# Shaping an antibody to a RelE/StbE toxin

How can one binder suit a surface where greasy side chains sit among charged ones and exposed loop backbone? Burying the greasy groups is generally favorable, but polar groups buried with them need partners to replace the water they lose. This is the problem posed by a type II toxin-antitoxin mRNA interferase toxin of the RelE/StbE family, from Hyphomicrobiales.

Target sequence: MPTRTRTAVYPCATSGKSSALNISFTADALADLENIHGFISEHDRQSAQNTIARILQSIAMLEQFPLIGRPGRVRSTRELTIPGLPYFAVYRIASETEVDVIGVLHTRMIYPRQDH

Starting antibody Fv: VH: DVQLQESGPSLVKPSQTLSLTCSVTGDSITSDVWSWIRKFPGNRLEYMGYVSNAGRTYYNPSLKSRISITRDTSKNQYYLDLNSVTTEDTATYYCANLDEGYWGQGTLVTVSA VL: DIVLTQSPATLSVTPGNSVSLSCRASQSVSDRLHWYQQKSHESPRLLIKYASTLESGIPSRFRGRGRGTRFRLSINSVETEDFGMYFCQQTLSEPFTFGGGTKLEIK

A model of the two together, with the target as the first chain:
């Protein structure tokens, strides 16, 4: 019963043994996911969990396709549109082995944030 | 006003290393992904590899580990080394930023005794 | 590797007529398919990105369509400057392969 590819809420790279990229989440990105879950859970917890799972499934593609996101609005970042959902992930290639997800934002939010 | 320009020798002997430089002006090579592509006689294009903003490299397996892509961020340049060349490596070599659609002018490298 | 097959290999057309060029992928590339024009002794010129988005400065007679495995580039009312080679490229999966090209030539 070894299931190395079973989905988890926050999967780490399952192919990290070879030259595949590992995916890390910043504290801000984790907070974004918690906020999305919390917002949707006010009306439907199952929908909230399904939404988070779909976001994480899309993000997991970055292990094999780190350039699938478009060049981001913030320098040195890329943006991955989450199919069928009004969200996008902001990420960067942080090293030869790591992709950092630095945010998960609603498509109607103002981005990037202004620093006054 | 981003410009890429390839430089290096136009003639290389078989078994030697083909070495090219791409000089980039108008943008920093630490902010994007920078590629090498070649075009063979007969109009076939081959994607060779890239170096990312963080220095991650990718090499086309078709080049069988003969390829190395490096960079010097202080000079805003990145480099192609192709080892153990044969006449089959005769091509026009381009550096490019594919996301933005910027290409260098191309440099023809002929591999001949 | 994802193989891109372009057809026809050569397309002869009288200026003023419209043409359509085909690119077929061996597996889905979603919308990660781009079109280039290359004239003799010039670098490739990006025409269409992400299957259908016209690059800045490219005339509106160029139009891209498709998703998945089947893509087309249309040129309405071909002009004399349009003759040359046309390549498709996918950027979904490394290596970012190119099609074999279609030569557009005057009839």

All structures and effects on binding described here come from computation, and none from experiment. Antibody residues are marked HC (heavy chain) or LC (light chain), and unmarked residues belong to the target. Numbering runs sequentially along each chain. Each variant is compared with the baseline, the best design up to that point.

## The loops around Pro71 and Ile68

HC Glu100, in CDR3, has no steady contact with the target. What does HC E100Y do?

Result: Predicted affinity rises, and this variant becomes the baseline. The tyrosine rests against Pro71, while HC Ser31 moves from Arg75 to Ser76 and HC Asn53 gains a hydrogen bond to the Ser76 backbone. Aromatic rings suit proline's flat face, though losing the glutamate may also matter.

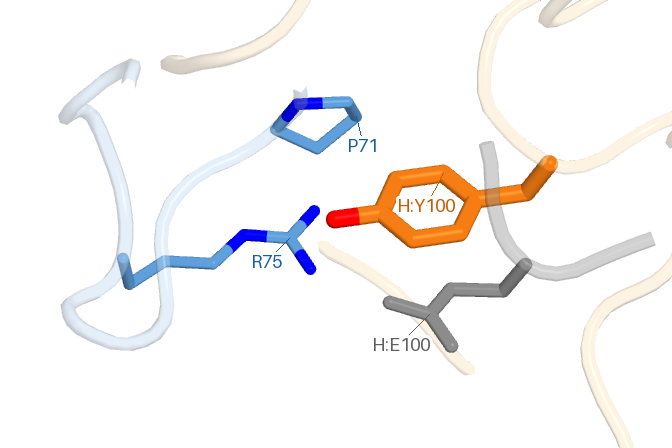
HC E100Y near Pro71 and Arg75, with the old side chain gray, the new one orange and target residues blue. These views use one predicted model apiece and draw its polar contacts as dashes; only those that persist from model to model count as bonds in the text.

HC Ser28 only grazes Arg75, and HC Tyr100 lies against Pro71. How does HC S28G + HC Y100R compare?

Result: The score is about level, so the baseline stays. The pose shifts, the glycine still grazes Arg75, and the arginine finds no steady partner. Unless the swaps offset each other, the ring on Pro71 seems dispensable, and the earlier gain may owe more to removing glutamate.

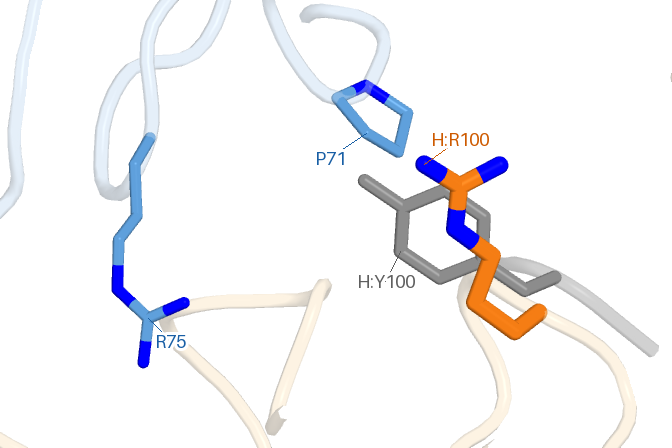
HC Y100R near Pro71 and Arg75.

HC Thr57 brushes Thr14, and LC Tyr50 leans on Arg70. What follows from HC T57F + LC Y50W?

Result: The pair is expected to hurt. The phenylalanine reaches Pro11 and the tryptophan covers Arg70 and Pro71, but the pose shifts and HC CDR2 rearranges its hydrogen bonds. The larger rings may disturb the fit, although neither can be blamed individually.

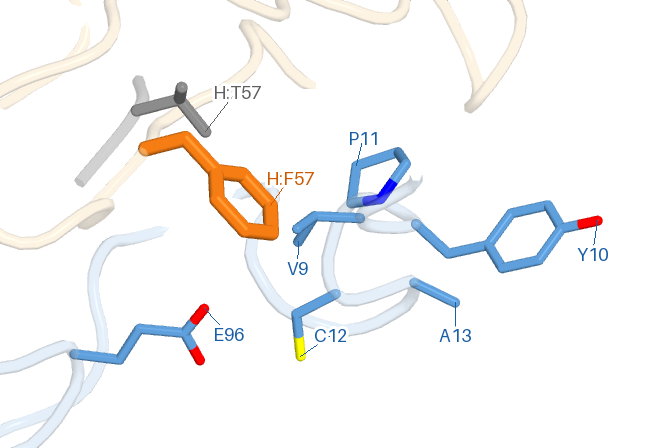
HC T57F near the Val9 to Ala13 stretch and Glu96.

LC Arg32 touches Ile68 and hydrogen-bonds to its backbone, close to the like-charged Arg70. What is the effect of LC R32H?

Result: The swap is predicted to be tolerated, and the baseline is unchanged. Histidine keeps the backbone bond and removes the charge conflict, but loses the side-chain packing against Ile68. The pose also shifts, taking HC Tyr100 off Pro71, so gains and losses may cancel.

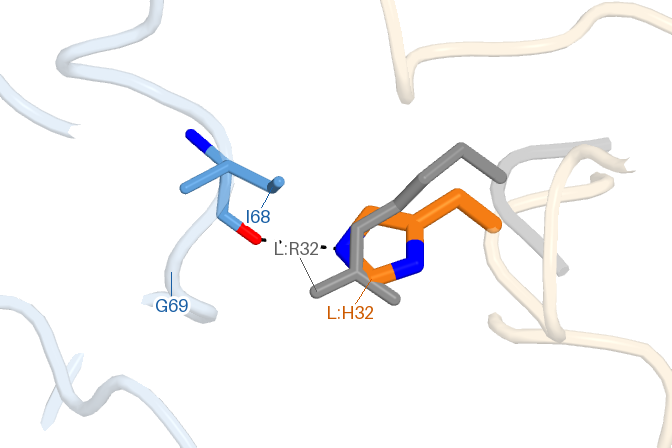
LC R32H beside Ile68 and Gly69.

## HC CDR2 and the Ile93 strand

HC Ser31 hydrogen-bonds to Arg75 and touches Ser76, while HC Arg56 lies against Leu21 and Glu96. How does HC S31D + HC R56S fare?

Result: It is inferior by the score. In a shifted pose, the aspartate forms a salt bridge with Arg75 and a hydrogen bond to Ser76. The serine touches Glu96 but not Leu21, and that lost coverage may outweigh the new charge pair.

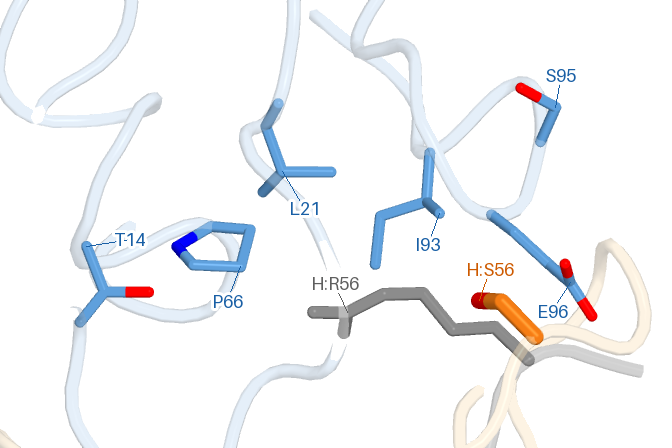
HC R56S among Leu21, Ile93, Glu96 and their neighbors.

What happens with HC R56S alone, replacing the arginine that spans Leu21 and Glu96?

Result: Predicted affinity falls sharply. No reliable pose emerges, so new contacts cannot be read. The position appears to need a large side chain, and HC Asp31 may have cushioned the loss in the preceding variant.

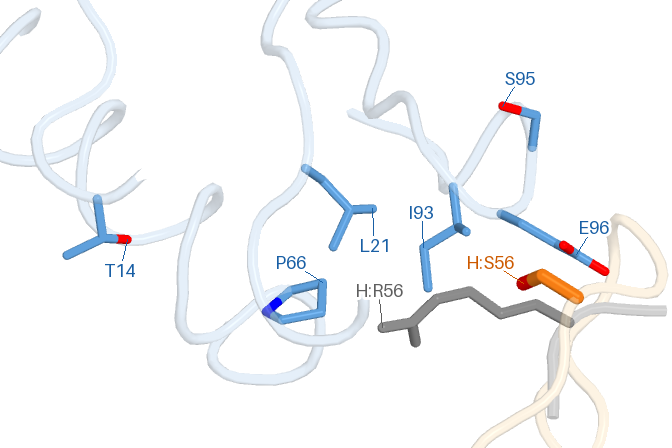
HC R56S with Leu21, Pro66, Ile93 and Glu96 nearby.

HC Asn53 hydrogen-bonds to the Ser76 backbone and touches Ile93. What does HC N53D change?

Result: The score scarcely moves, and the swap is not kept. Aspartate holds the Ile93 contact without the Ser76 bond, while HC Arg56 gains a bond to the Glu96 backbone. A polar group of similar shape seems to serve equally well.

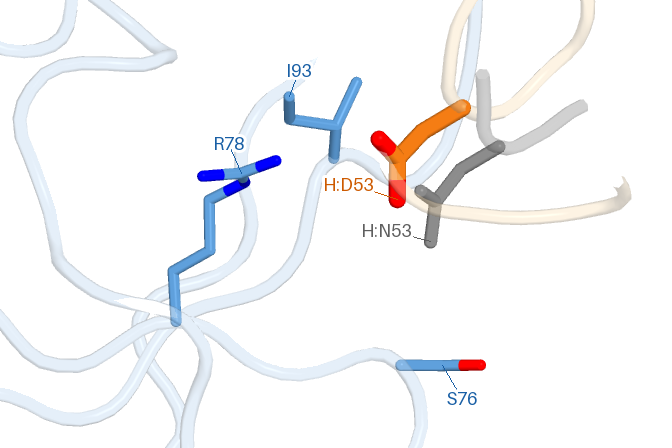
HC N53D near Ser76, Arg78 and Ile93.

HC Gly55 is only just in reach of Glu96. How does HC G55D affect the complex?

Result: It is predicted to be neutral and is left behind. The pose shifts and HC Asn53 loses its Ser76 bond, but the aspartate hardly meets Glu96. It probably remains exposed enough for water to screen the like charges.

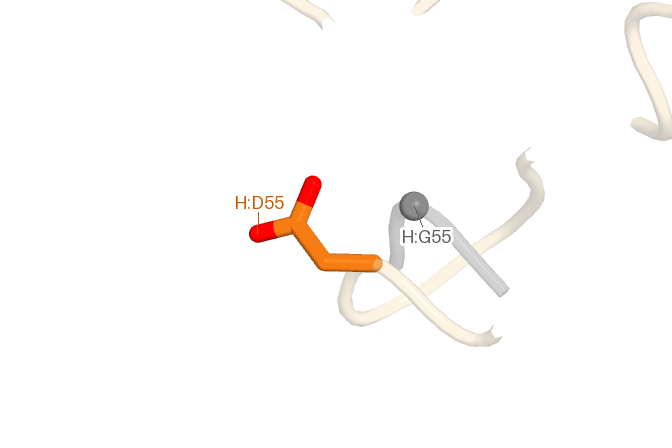
HC G55D, with no target residue close enough to be drawn.

HC Asn53 still contacts Ile93 and the Ser76 backbone in the baseline. What about HC N53V?

Result: This swap is predicted to destabilize the complex. Valine touches Ile93 and makes no bond to Ser76. Aspartate lacks that bond too, so the likelier cause is valine's branched, nonpolar shape in a spot that suits polar groups.

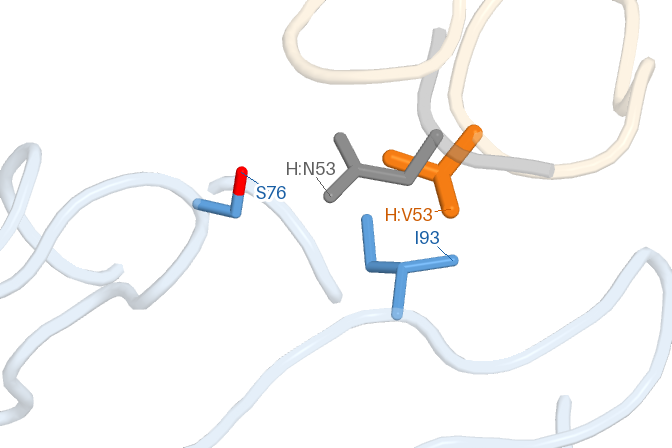
HC N53V between Ser76 and Ile93.

## The Arg70 edge and the Gly16 loop

The ring of LC Tyr50 rests on Arg70. What does LC Y50E bring?

Result: The swap is predicted to be damaging. Glutamate keeps contact with Arg70 and forms a salt bridge, while HC Asn53 loses its Ser76 bond. A surface charge pair must compete with water and may be worth less than a ring laid against arginine.

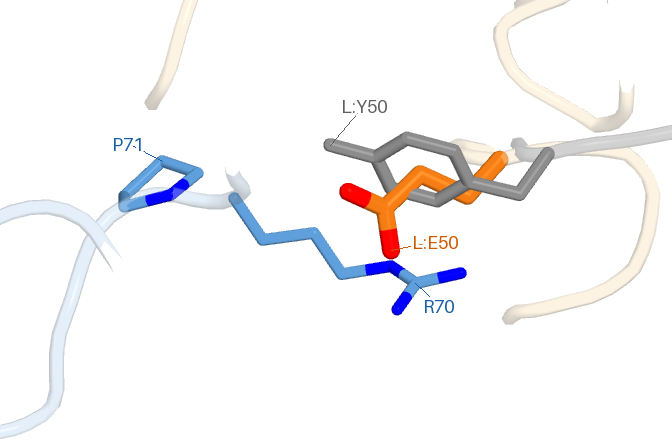
LC Y50E beside Arg70 and Pro71.

HC Ser31 meets Arg75 and Ser76, and HC Arg56 meets Leu21 and Glu96. How does HC S31Q + HC R56Y compare?

Result: It is superior by the score and becomes the baseline. The glutamine lies along Arg75 and hydrogen-bonds to Ser76 through both side chain and backbone. The tyrosine contacts Lys17, Leu21, Ile93 and Glu96. HC Thr57 now bonds to Ser18, and HC Asn53 switches to the Ile93 backbone. A broad ring may seat the loop better, but this variant cannot divide the credit.

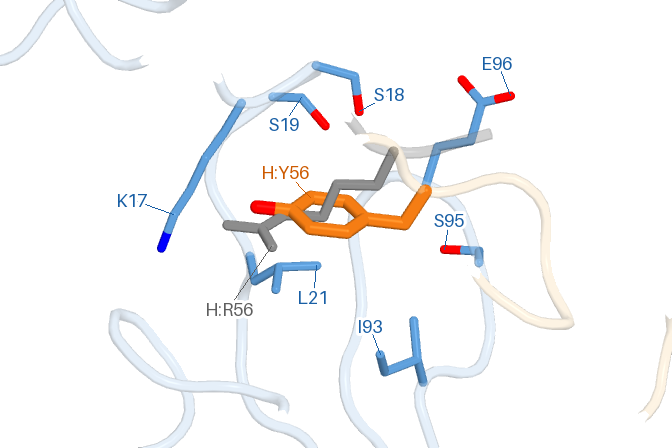
HC R56Y among Lys17, Ser18, Leu21, Ile93 and Glu96.

LC Thr91, in CDR3, has no steady partner on the target. What comes of LC T91L?

Result: Predicted affinity is essentially unchanged, and the baseline stands. Leucine makes no steady contact either, although HC Tyr56 gains a bond to the Ser19 backbone. Extra hydrophobic bulk probably offers little when it does not reach the target.

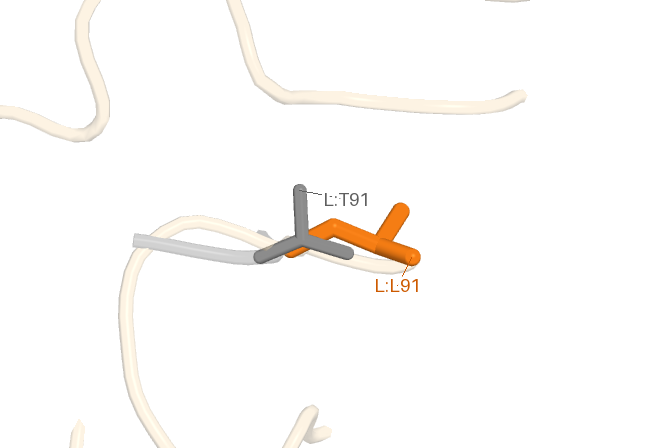
LC T91L, with no target residue near enough to be drawn.

HC Tyr59 touches Gly16 and shares a backbone hydrogen bond with it. LC Arg32 contacts Ile68 and its backbone, near Arg70. What does HC Y59R + LC R32H do?

Result: The pair is expected to help and is carried forward as the baseline. Both backbone bonds survive, the side-chain packing at both sites goes, and the charge conflict with Arg70 disappears. That relief may contribute, but LC R32H alone is neutral on the earlier baseline, so the contacts leave the source of the gain unsettled.

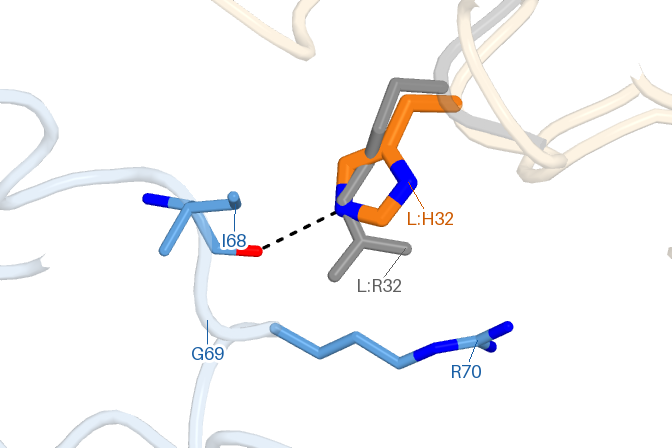
LC R32H near Ile68, Gly69 and Arg70.

HC Tyr56 lies against Lys17, Leu21 and Glu96. What is the effect of the reversion HC Y56R?

Result: Predicted affinity falls steeply. Arginine touches Leu21, Ile93 and Glu96 and bonds to the Ser19 and Glu96 backbones, yet the Lys17 contact goes, the pose shifts, and HC Ser52 leaves Ile93. This single swap shows that the baseline depends on the tyrosine, probably for a broad, uncharged face that neither arginine nor serine offers.

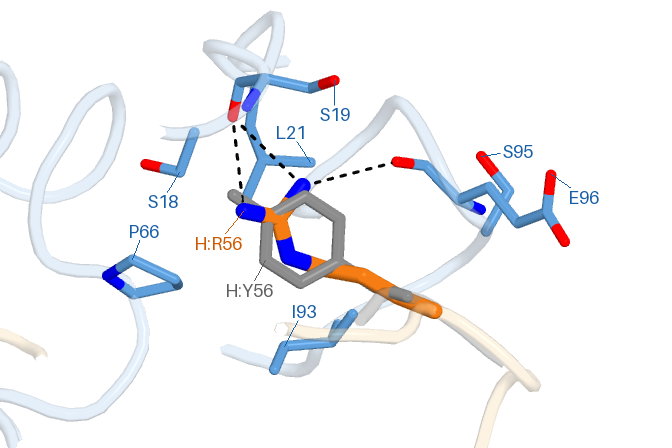
HC Y56R among Ser19, Leu21, Ile93 and Glu96.

## Around Arg78, Phe65 and Ser95

HC Gly55 skims Glu96, while HC Asp99 touches Pro71 and forms a salt bridge with Arg78. How does HC G55S + HC D99T fare?

Result: The pair is predicted to destabilize the complex severely. Serine touches Glu96 and threonine keeps Pro71, but the salt bridge is gone. The pose shifts, costing HC Gln31 its backbone bond to Ser76 and LC Ser93 its contact with Phe65. Since HC position 55 tolerates aspartate in an earlier variant, losing the Arg78 bridge is the likelier cause, though it is not isolated.

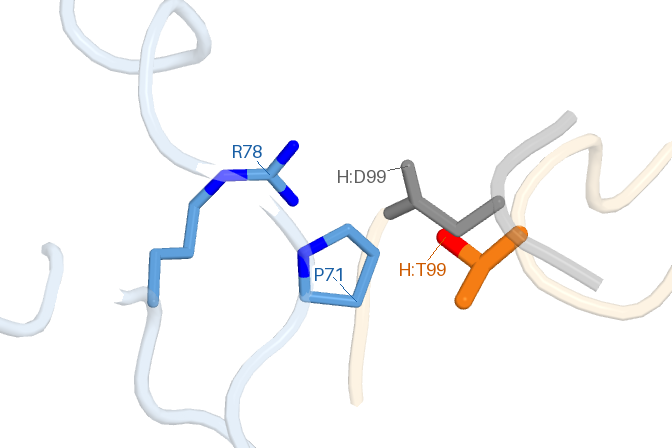
HC D99T beside Pro71 and Arg78.

HC Asp27 forms a salt bridge with Arg75, and HC Tyr58 rests on Gly16 and Lys17. What follows from HC D27E + HC Y58K?

Result: The pair is predicted to be tolerated, without displacing the baseline. Glutamate preserves the bridge, and lysine exchanges the ring's contacts for a bond to the Gln64 backbone. In the shifted pose, LC Glu94 replaces LC Ser93 against Phe65. These trades appear roughly even.

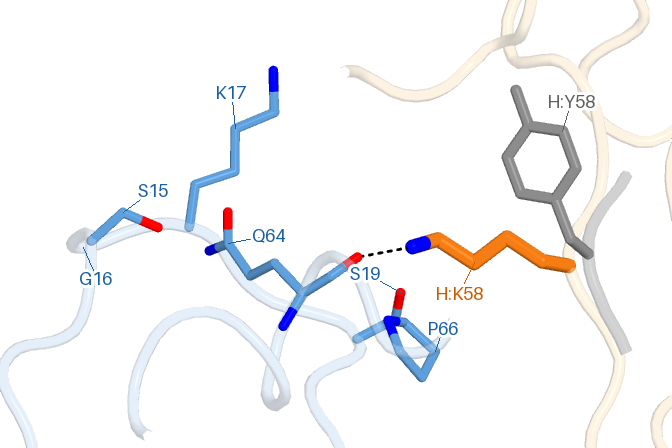
HC Y58K near Gly16, Lys17 and Gln64.

LC Ser93 sits against Phe65. What does LC S93R change?

Result: The score stays about the same, so serine remains. Arginine touches Phe65 too and finds no further partner, suggesting that its extra length goes unused.

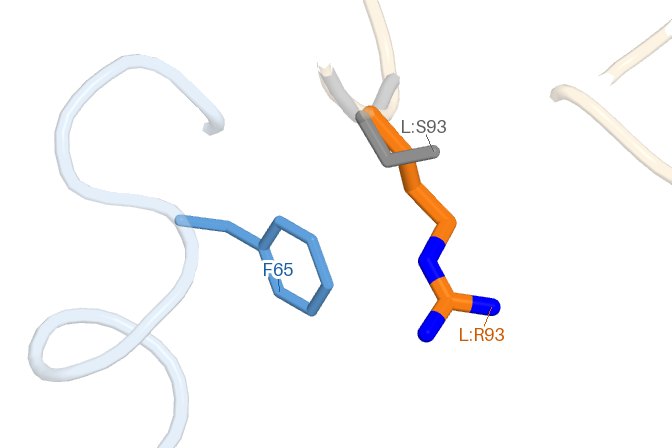
LC S93R beside Phe65.

HC Ala54 nestles against Ile93 and Ser95, and LC Tyr50 against Arg70. How does HC A54W + LC Y50E compare?

Result: It is far inferior by the score, with no dependable pose from which to read contacts. LC Y50E is already unfavorable alone on an earlier baseline. Tryptophan may add crowding where alanine fits closely, but its share is uncertain.

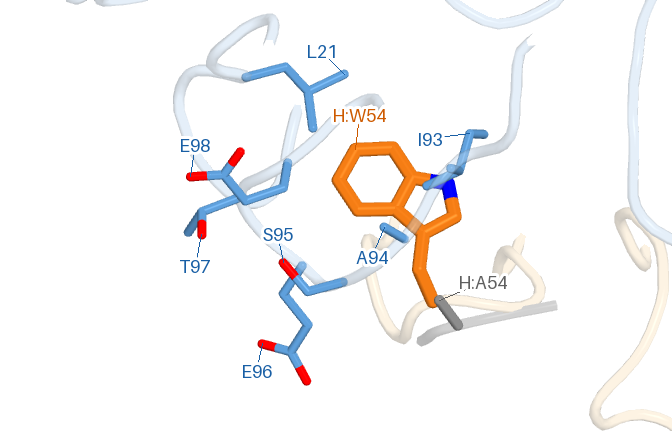
HC A54W laid onto the earlier design's pose, near Leu21 and the Ile93 to Glu98 stretch.

## The whole interface

The best design combines HC S31Q + HC R56Y + HC Y59R + HC E100Y + LC R32H. It is far superior to the start by the score, and its interface is predicted with confidence.

Final sequence: VH: DVQLQESGPSLVKPSQTLSLTCSVTGDSITQDVWSWIRKFPGNRLEYMGYVSNAGYTYRNPSLKSRISITRDTSKNQYYLDLNSVTTEDTATYYCANLDYGYWGQGTLVTVSA VL: DIVLTQSPATLSVTPGNSVSLSCRASQSVSDHLHWYQQKSHESPRLLIKYASTLESGIPSRFRGRGRGTRFRLSINSVETEDFGMYFCQQTLSEPFTFGGGTKLEIK

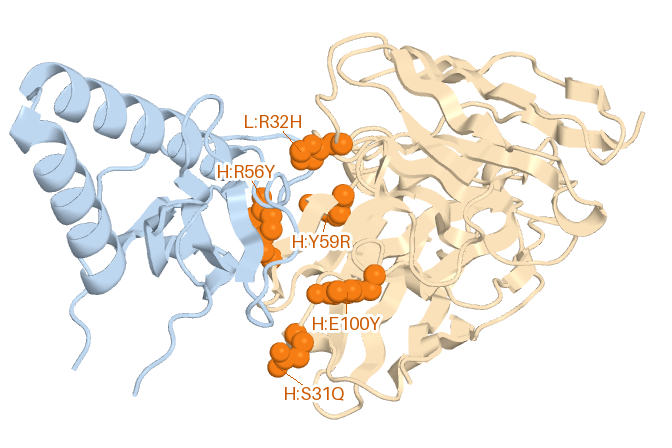
The whole final complex, with the target pale blue, the binder pale orange and side chains that differ from the start as orange spheres.

The predictions favor acidic partners for the target's arginines: HC Asp99 for Arg78, HC Asp27 and HC Asp32 for Arg75, and LC Asp31 for Arg70. Arg70 also prefers a tyrosine at LC position 50 over another acid. Nonpolar cover comes from HC Val33, HC Tyr50 and LC Phe96 on Leu67, and LC Leu92 on Ile68, although these positions remain untested.

The clearest predicted preference is for tyrosine at HC position 56, across Lys17, Leu21 and Glu96. Around it, the models favor a polar residue at HC 53, probably a small one at HC 54, and backbone bonds from HC 57 and HC 59 to Ser18 and Gly16. HC Gln31 and LC His32 supply hydrogen bonds to Ser76 and Ile68. Tyrosine is favored over glutamate at HC 100, though its Pro71 contact does not persist in the final model.

The predictions argue against shrinking HC 56 or restoring its arginine, putting valine at HC 53, and replacing LC Tyr50 with glutamate. Less certainly, they discourage removing the acid at HC 99 and adding bulky rings at HC 54, HC 57 or LC 50. A new salt bridge or extra contact does not by itself raise predicted affinity when it displaces something that already fits.